Side-chain swaps in a helical minibinder against UPF0122 protein GX864_03605

The target's only histidine sits one place from the end of its chain, at the edge of a mostly helical site that mixes leucines, isoleucines and tyrosines with charged side chains. The target is the UPF0122 protein GX864_03605 from the Terrabacteria group, possibly just one domain of it.

Target sequence: MEEIILLNELYDYYGELLTEKQRFYFEKYYFENLTMQEIAEIESVSKNAVSKQLDTIVKKLKDYEDKLKLKNKKENIRKIINKLDQEVQEEIEKHL

The starting binder had 87 residues and two helices: MRRRRRRRRRRGRSGEEKERTRERLREMGEAMVKYAKEAKELYYELYKLYKEQGDEELAKIFYELYKEQIEKIEEIPKIFGEAIAKV

The predicted pose of the binder on its target:
């Protein structure tokens, strides 16, 4: 449950960085709820090949977040600035 | 001797869609770099402010945020360049 929520957020941020084929696999599995076997039949590949592609896609989304931190930006900055004078907090919030 | 093959490339719907995708990726990458540069400047000014006030803990926090923006400015073109090339 928590992993699926994370992946949906990461896909919103980084899905356009994936190839068209990678987006196809991700969307069929996570948005359209096709099984790996059903995707394998559509793509004429093995179920194992689909599983490996999905693992690669998930790792790539997480790697983008590790480097670009678009999801983490607001969470981290708000924790840090919570201790500052309110005027400074308001100025920083304008750039979030 | 290897001759360069000249092929007339027709840009059909798929070609036009791919070029729109490349342009969208360029625009995203440019916007992210611009934002990261603005954030970098803000965090450096805040670092200087709190360093001058003697608040070393807070100055260090903003210096680390500043360094994170420098890394993003370097990484964004690499990541988006690879994505554009794979369209």
């Amino acid at each position: 449950m928590e992993e699926i929520i994370l992946l949906n957020e990461l896909y919103d941020y980084y899905g356009e960085l994936l190839t068209e084929k990678q987006r196809f696999y991700f969307e069929k599995y996570y948005f359209e709820n096709l099984t790996m076997q059903e995707i394998a039949e559509i793509e004429s590949v093995s179920k194992n090949a689909v599983s490996k592609q999905l693992d690669t896609i998930v790792k790539k989304l997480k790697d983008y977040e590790d480097k670009l931190k678009l999801k983490n930006k607001k969470e981290n900055i708000r924790k840090i600035i919570n201790k500052l004078d309110q005027e400074v907090q308001e100025e920083i919030e304008k750039h979030l | 001797m290897r001759r360069r093959r000249r092929r007339r490339r027709r840009r059909g719907r798929s070609g036009e869609e791919k070029e729109r995708t490349r342009e969208r990726l360029r625009e995203m990458g440019e916007a992210m770099v611009k934002y990261a540069k603005e954030a970098k400047e803000l965090y450096y000014e805040l670092y200087k402010l709190y360093k001058e006030q003697g608040d070393e803990e807070l100055a260090k926090i903003f210096y680390e945020l500043y360094k994170e923006q420098i890394e993003k400015i370097e990484e964004i073109p690499k990541i988006f360049g690879e994505a554009i090339a794979k369209v």

All structures here were computed, and any gain, loss or lack of change in binding was judged by calculation, not measured. Each variant was built on the best design up to that point, which I call the parent sequence, and compared with it. Swaps always refer to the binder.

In the starting model, the binder's first helix laid R24 and L25 against target E16, M32 against target L70, and L42 and L46 against target I92. On its second helix, I61 and F62 met the target's nonpolar I80, L84 and I92, while I79, F80 and A83 gathered around target L17.

1. With Y35Q/L42E made, recognition of the target was predicted to deteriorate sharply. Binder Y35 had only grazed target H95, but L42 had rested against target I92 and H95. The variant gave no reliable pose, so there were no new contacts to inspect. A carboxylate is costly to bury against an isoleucine, which makes L42E a reasonable suspect, although the two swaps were not separated.

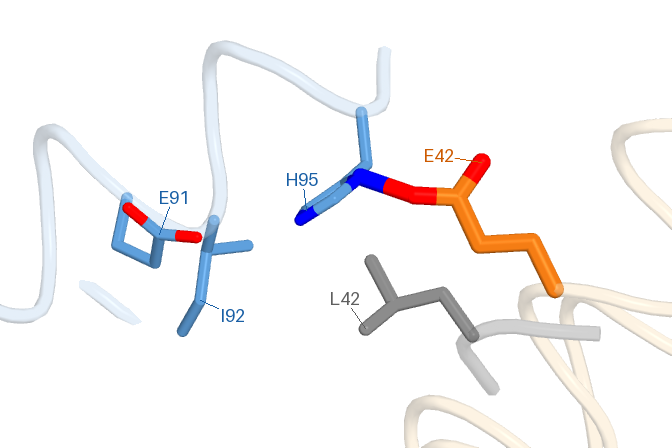
The L42E swap beside target E91, I92 and H95, with the old side chain in gray, the new one in orange and the target's residues in blue. In every panel, a dashed line is a polar contact in that particular model; only those that persist from model to model count as bonds in the text.

2. M32P was evaluated next, and the result was modelled as a far looser binder than the parent sequence. Binder M32 had lain against target L70, and with proline the complex could not be placed with confidence. Proline lacks both the reach of methionine and the backbone NH that a helix needs, so it probably removed a nonpolar contact and disturbed the first helix as well.

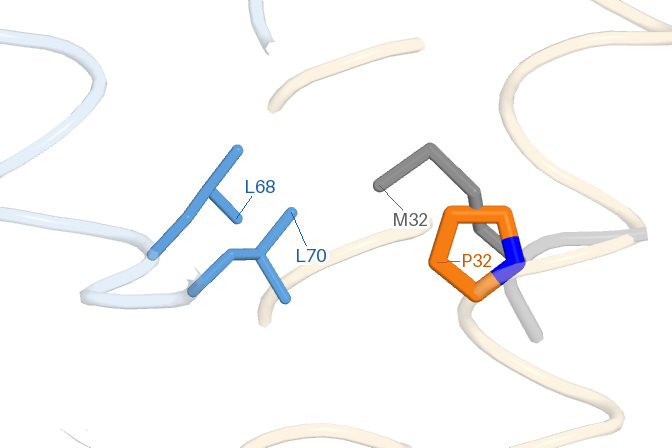
The M32P swap with target L68 and L70.

3. With M28H/M32K/F80I, the modelled complex seemed much more loosely bound. In the parent sequence, binder M28 had brushed target E16, M32 had covered target L70 and F80 had leaned on target L17. No dependable arrangement emerged for the variant. A charge next to one leucine and a smaller side chain next to the other could both have hurt, but the blame cannot be divided among the three swaps.

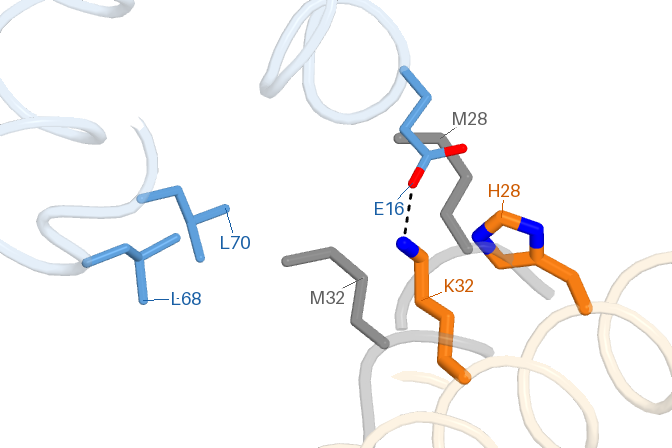
The M32K and M28H swaps with target E16, L68 and L70.

4. The change was L65K/E75K, and the predicted hold on the target was far looser. Binder L65 had no consistent target contact and E75 only just reached target K67, so the old contacts explain little, and the new pose was too uncertain to read. Possibly the added positive charge was unwelcome along a stretch of target that carries K67 and K73.

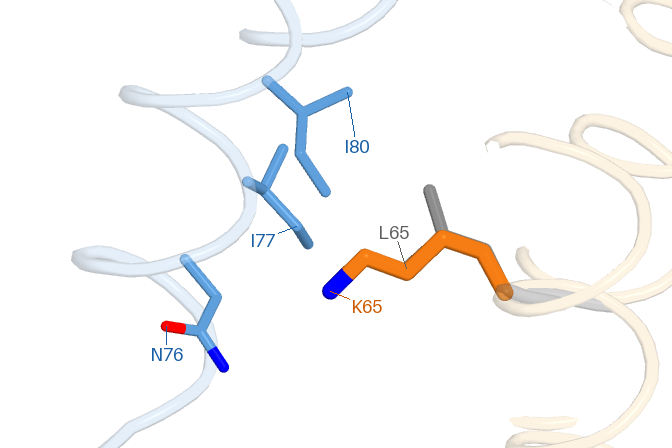
The L65K swap near target N76, I77 and I80, with the variant laid onto the earlier design's pose.

5. Once M28N/L42I/I79G was introduced, computed recognition fell steeply, again with no trustworthy pose. Binder M28 had been marginal at target E16, whereas L42 had met target I92 and H95, and I79 had nestled among target L17, Y64, K67 and L68. Glycine would leave that last niche empty and is also a poor helix former. That is a plausible cause, though the other two swaps may have contributed.

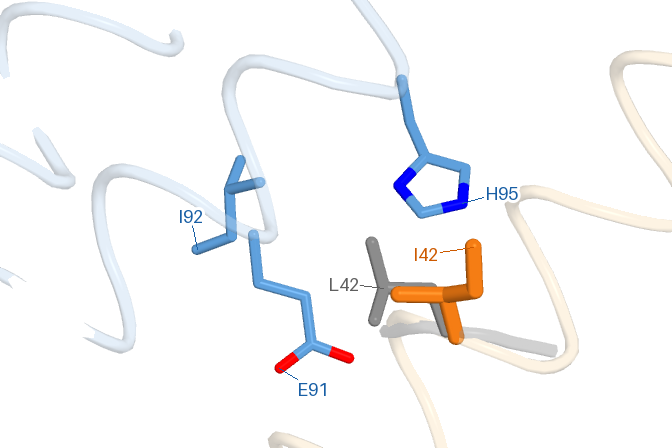
The L42I swap near target E91, I92 and H95, with the variant superimposed on the earlier design's pose.

6. The swap under test was L25N, and it gave a much looser predicted binder. Binder L25 had pressed against target E16, next to target L17, while the asparagine variant had no well-defined place on the target. Asparagine is polar and less comfortable in a helix than leucine, so I would infer that nonpolar cover, helix stability or both were lost.

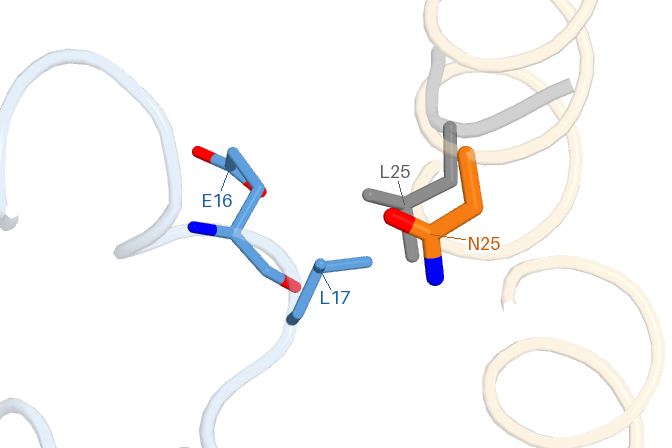
The L25N swap with target E16 and L17.

7. With K72L, the complex seemed far more tightly bound in the prediction. Binder K72 had skimmed target K67, L68 and L70, whereas the leucine settled onto L68 and L70. Elsewhere, binder E68 came against target K73, while binder L25 lost its packing on target E16 and binder A83 its packing on target L17. This lone swap probably helped by giving two target leucines a nonpolar partner and removing a positive charge near target lysines. It became the new parent sequence.

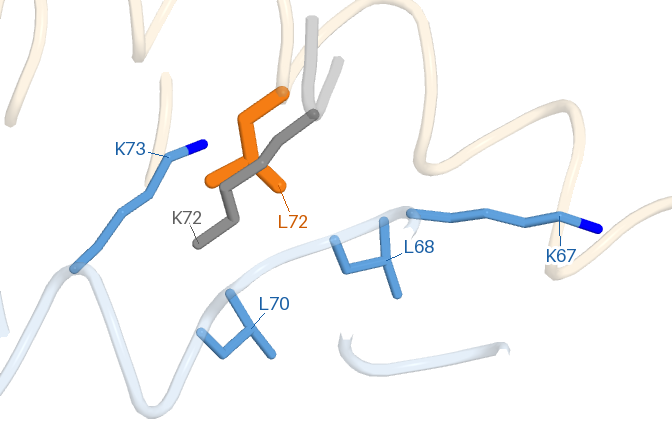
The K72L swap with target K67, L68, L70 and K73.

8. For M28Y/E75Q/I79V, the computed effect was a tighter hold. Binder M28 had by now been resting on target E16, and the tyrosine kept that contact while adding a hydrogen bond to the backbone of target Y13. Binder Q75, like the glutamate before it, hardly reached target K67 and L68. Binder V79 stayed on target Y64, K67 and L68 but gave up L17. Salt bridges also formed from binder E68 to target K73 and from binder E82 to target K67. No swap could be credited alone, and all three were carried forward.

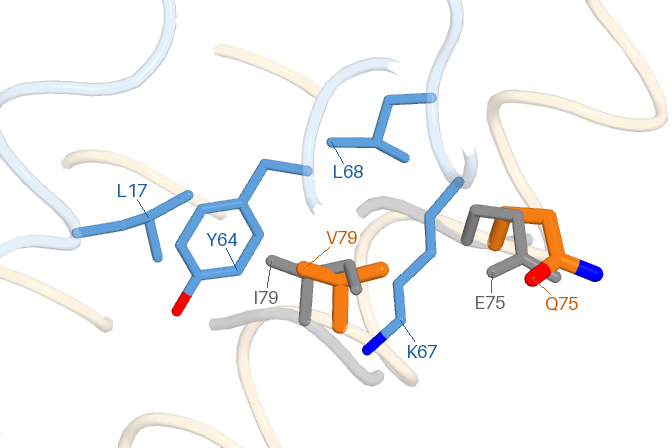
The I79V and E75Q swaps with target L17, Y64, K67 and L68.

9. When A39Y/L72S/I76V was made, recognition was expected to deteriorate greatly. Binder A39 had sat against target H95, while the tyrosine lay on target I92 and hydrogen bonded to its backbone. Binder S72 traded the packing on target L68 and L70 for a hydrogen bond to target K73, and V76 closed in on target L68. The pose shifted, bringing binder L58 and F62 onto target I80 and breaking both lysine salt bridges. The new hydrogen bonds evidently did not compensate. Losing L72 is a likely factor, given variant 7, but the bulky tyrosine may also have pushed the binder aside.

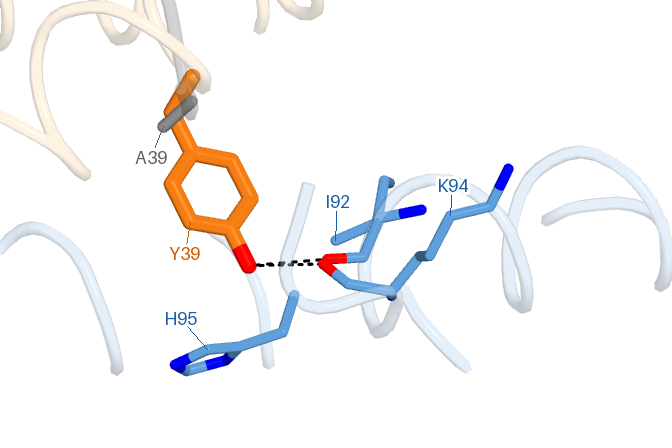
The A39Y swap with target I92, K94 and H95.

10. Y28F/A83G came next, and this binder was predicted to be far looser than the parent sequence. Binder F28 still lay on target E16 but no longer hydrogen bonded to the Y13 backbone. Binder A83 had lightly touched target L17 and Y64, and glycine made no lasting contact. Either the missing hydroxyl or a more flexible end to the second helix could have mattered, and this variant alone could not distinguish them.

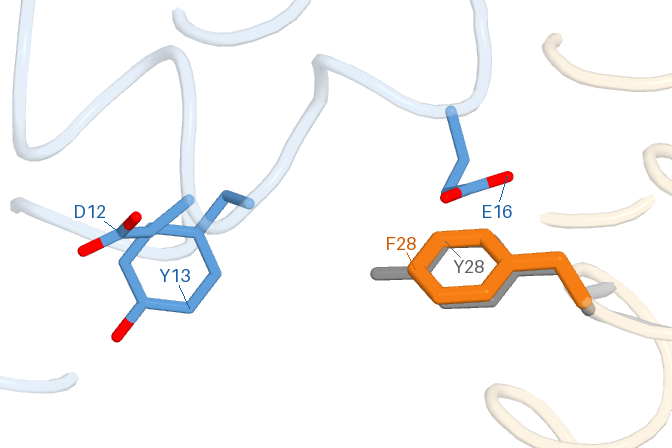
The Y28F swap with target D12, Y13 and E16.

11. With L25I/Y50R, the predicted complex seemed more loosely bound. Binder L25 was now lying on target L17, and isoleucine did the same. Binder Y50 had grazed target L84 and V88, while arginine grazed only L84. Binder R24 gained packing on target E16 and a hydrogen bond to the target L18 backbone, and binder Y28 reached the target's Y13, but the salt bridge from binder E68 to target K73 disappeared. These mixed changes do not clearly explain the decline.

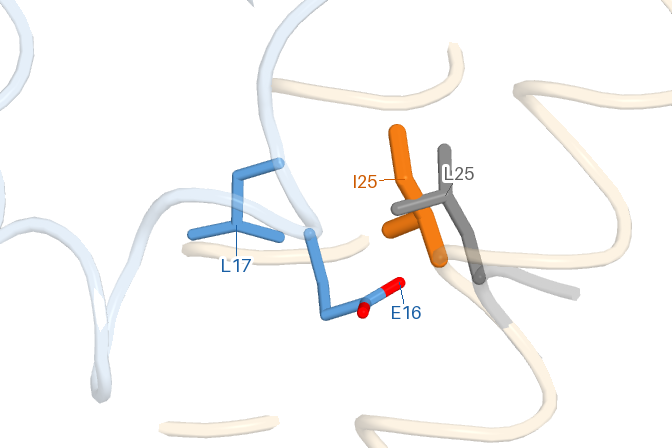
The L25I swap with target E16 and L17.

12. The change was E68V/L72M, and the modelled hold was much looser, with no credible pose. Binder E68 had paired with target K73, and L72 had covered target L68 and L70. Valine cannot form a salt bridge, and methionine, though nonpolar, is more flexible than leucine and shaped differently. Since both neighbouring contacts were altered together, this did not show that methionine alone would be unsuitable.

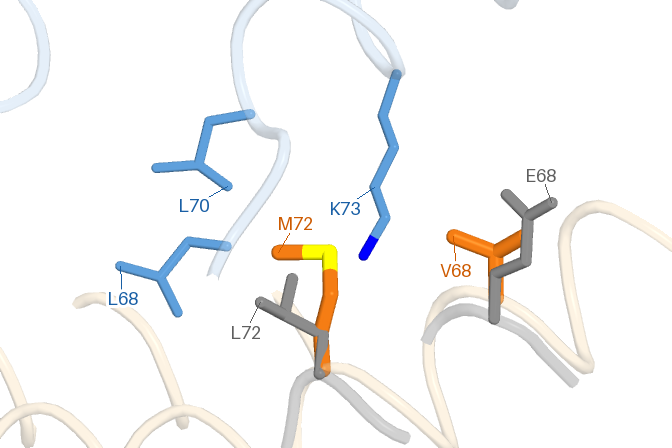
The L72M and E68V swaps with target L68, L70 and K73.

13. With R6S/Y35N in place, predicted recognition improved. Binder position 6 had no regular target contact before or after. Binder Y35 had scarcely met target H95, but asparagine packed against it and hydrogen bonded to both its side chain and its backbone, and binder E38 also came to rest on that histidine. A short amide can donate and accept hydrogen bonds at close range, so the contacts point to Y35N, although it was not tested alone. Both swaps entered the parent sequence.

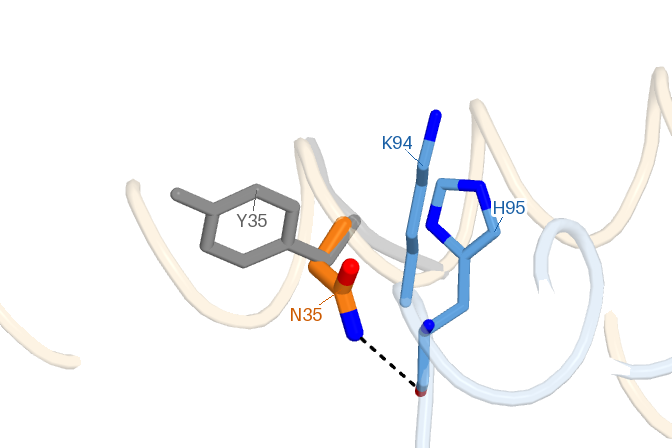
The Y35N swap with target K94 and H95.

14. R7A was evaluated, and the resulting binder was predicted to be about as tight as the parent sequence. Neither the arginine nor the alanine held any steady contact with the target. This part of the binder's arginine-rich N-terminus appeared to lie outside the interface, and the swap was not kept.

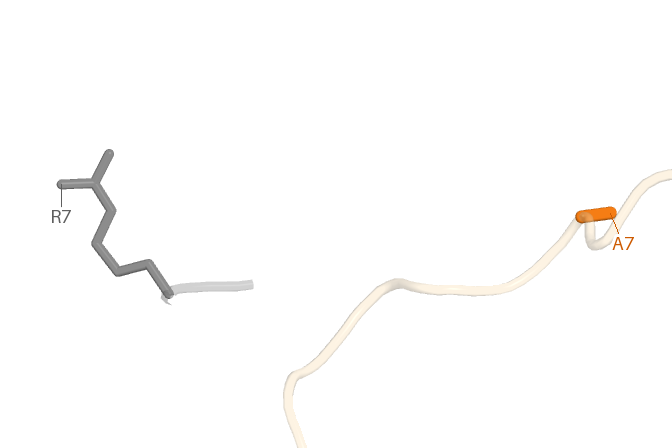
The R7A swap, with the old binder laid onto the new pose and no target residue close enough to be drawn.

15. With Y28F by itself, the computed complex seemed about as tightly bound as before. The binder's ring stayed on target E16, and the hydrogen bond to the target Y13 backbone was lost at no evident cost. That suggests the hydroxyl was dispensable and that A83G was the more damaging swap in variant 10, with the caveat that the parent sequence had changed in between. Tyrosine was retained.

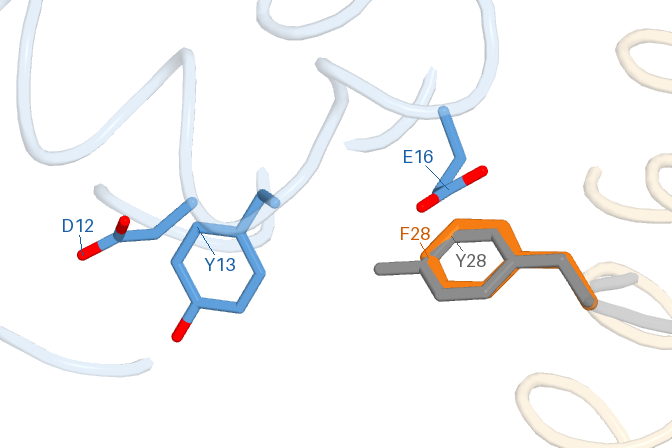
The Y28F swap next to target D12, Y13 and E16.

16. For R9S/L65F, the predicted hold was neither appreciably tighter nor looser. Binder position 9 stayed clear of the target with either side chain. Binder L65 had come to lie on target I77, and phenylalanine took over that contact. The spot appeared to accept either nonpolar residue without rewarding the extra bulk, and the parent sequence stood.

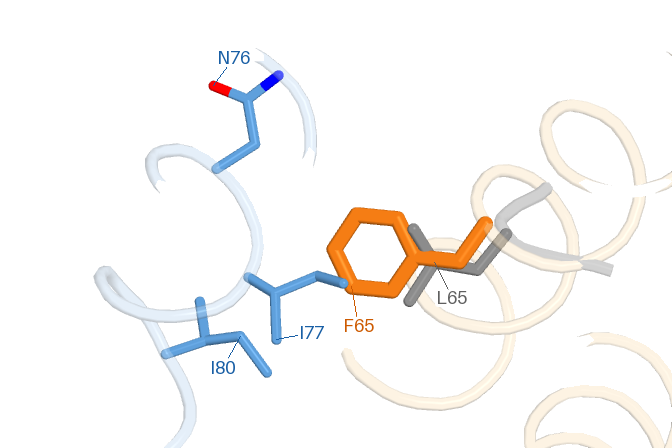
The L65F swap with target N76, I77 and I80.

The best design overall was variant 13, which carried R6S/M28Y/Y35N/K72L/E75Q/I79V. It was predicted to bind far better than the starting design, with a confidently modelled interface.

Final sequence: MRRRRSRRRRRGRSGEEKERTRERLREYGEAMVKNAKEAKELYYELYKLYKEQGDEELAKIFYELYKEQIELIEQIPKVFGEAIAKV

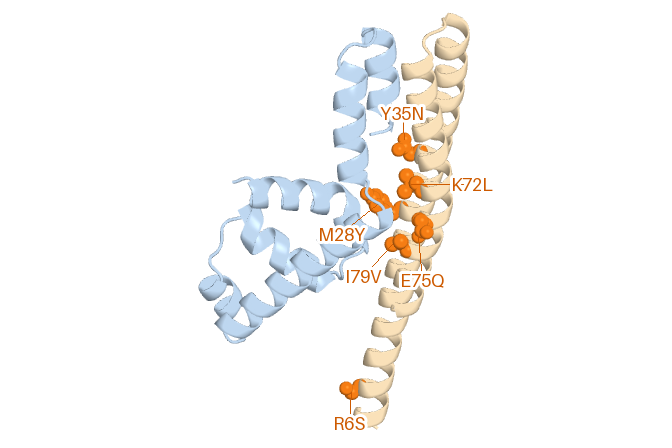
The whole final complex, with the target in pale blue, the binder in pale orange and the side chains that differ from the start as orange spheres.

For this target, the predictions favored a long nonpolar contact surface with a few polar partners. The clearest preference was leucine at binder position 72, against target L68 and L70, with M32 also covering L70. Binder L25 and F80 lay on target L17, and V79 sat among target Y64, K67 and L68. Binder L42, Y43, L46, L58, I61 and F62 covered the target's I80, L84, V88 and I92, though most of these were never varied. Leucine or phenylalanine served at binder 65 against target I77, as did either tyrosine or phenylalanine at binder 28 against target E16.

Among polar contacts, the favored design had a short amide at binder 35 for target H95, glutamates at binder 68 and 82 for target K73 and K67, and arginine at binder 24 for target E16. The predictions argued against proline at binder 32, asparagine at 25 and lysine at 72. Less directly, because the swaps came in groups, they also disfavored glycine at 79 or 83, charges at 32, 42 or 65, and giving up nonpolar packing for extra hydrogen bonds.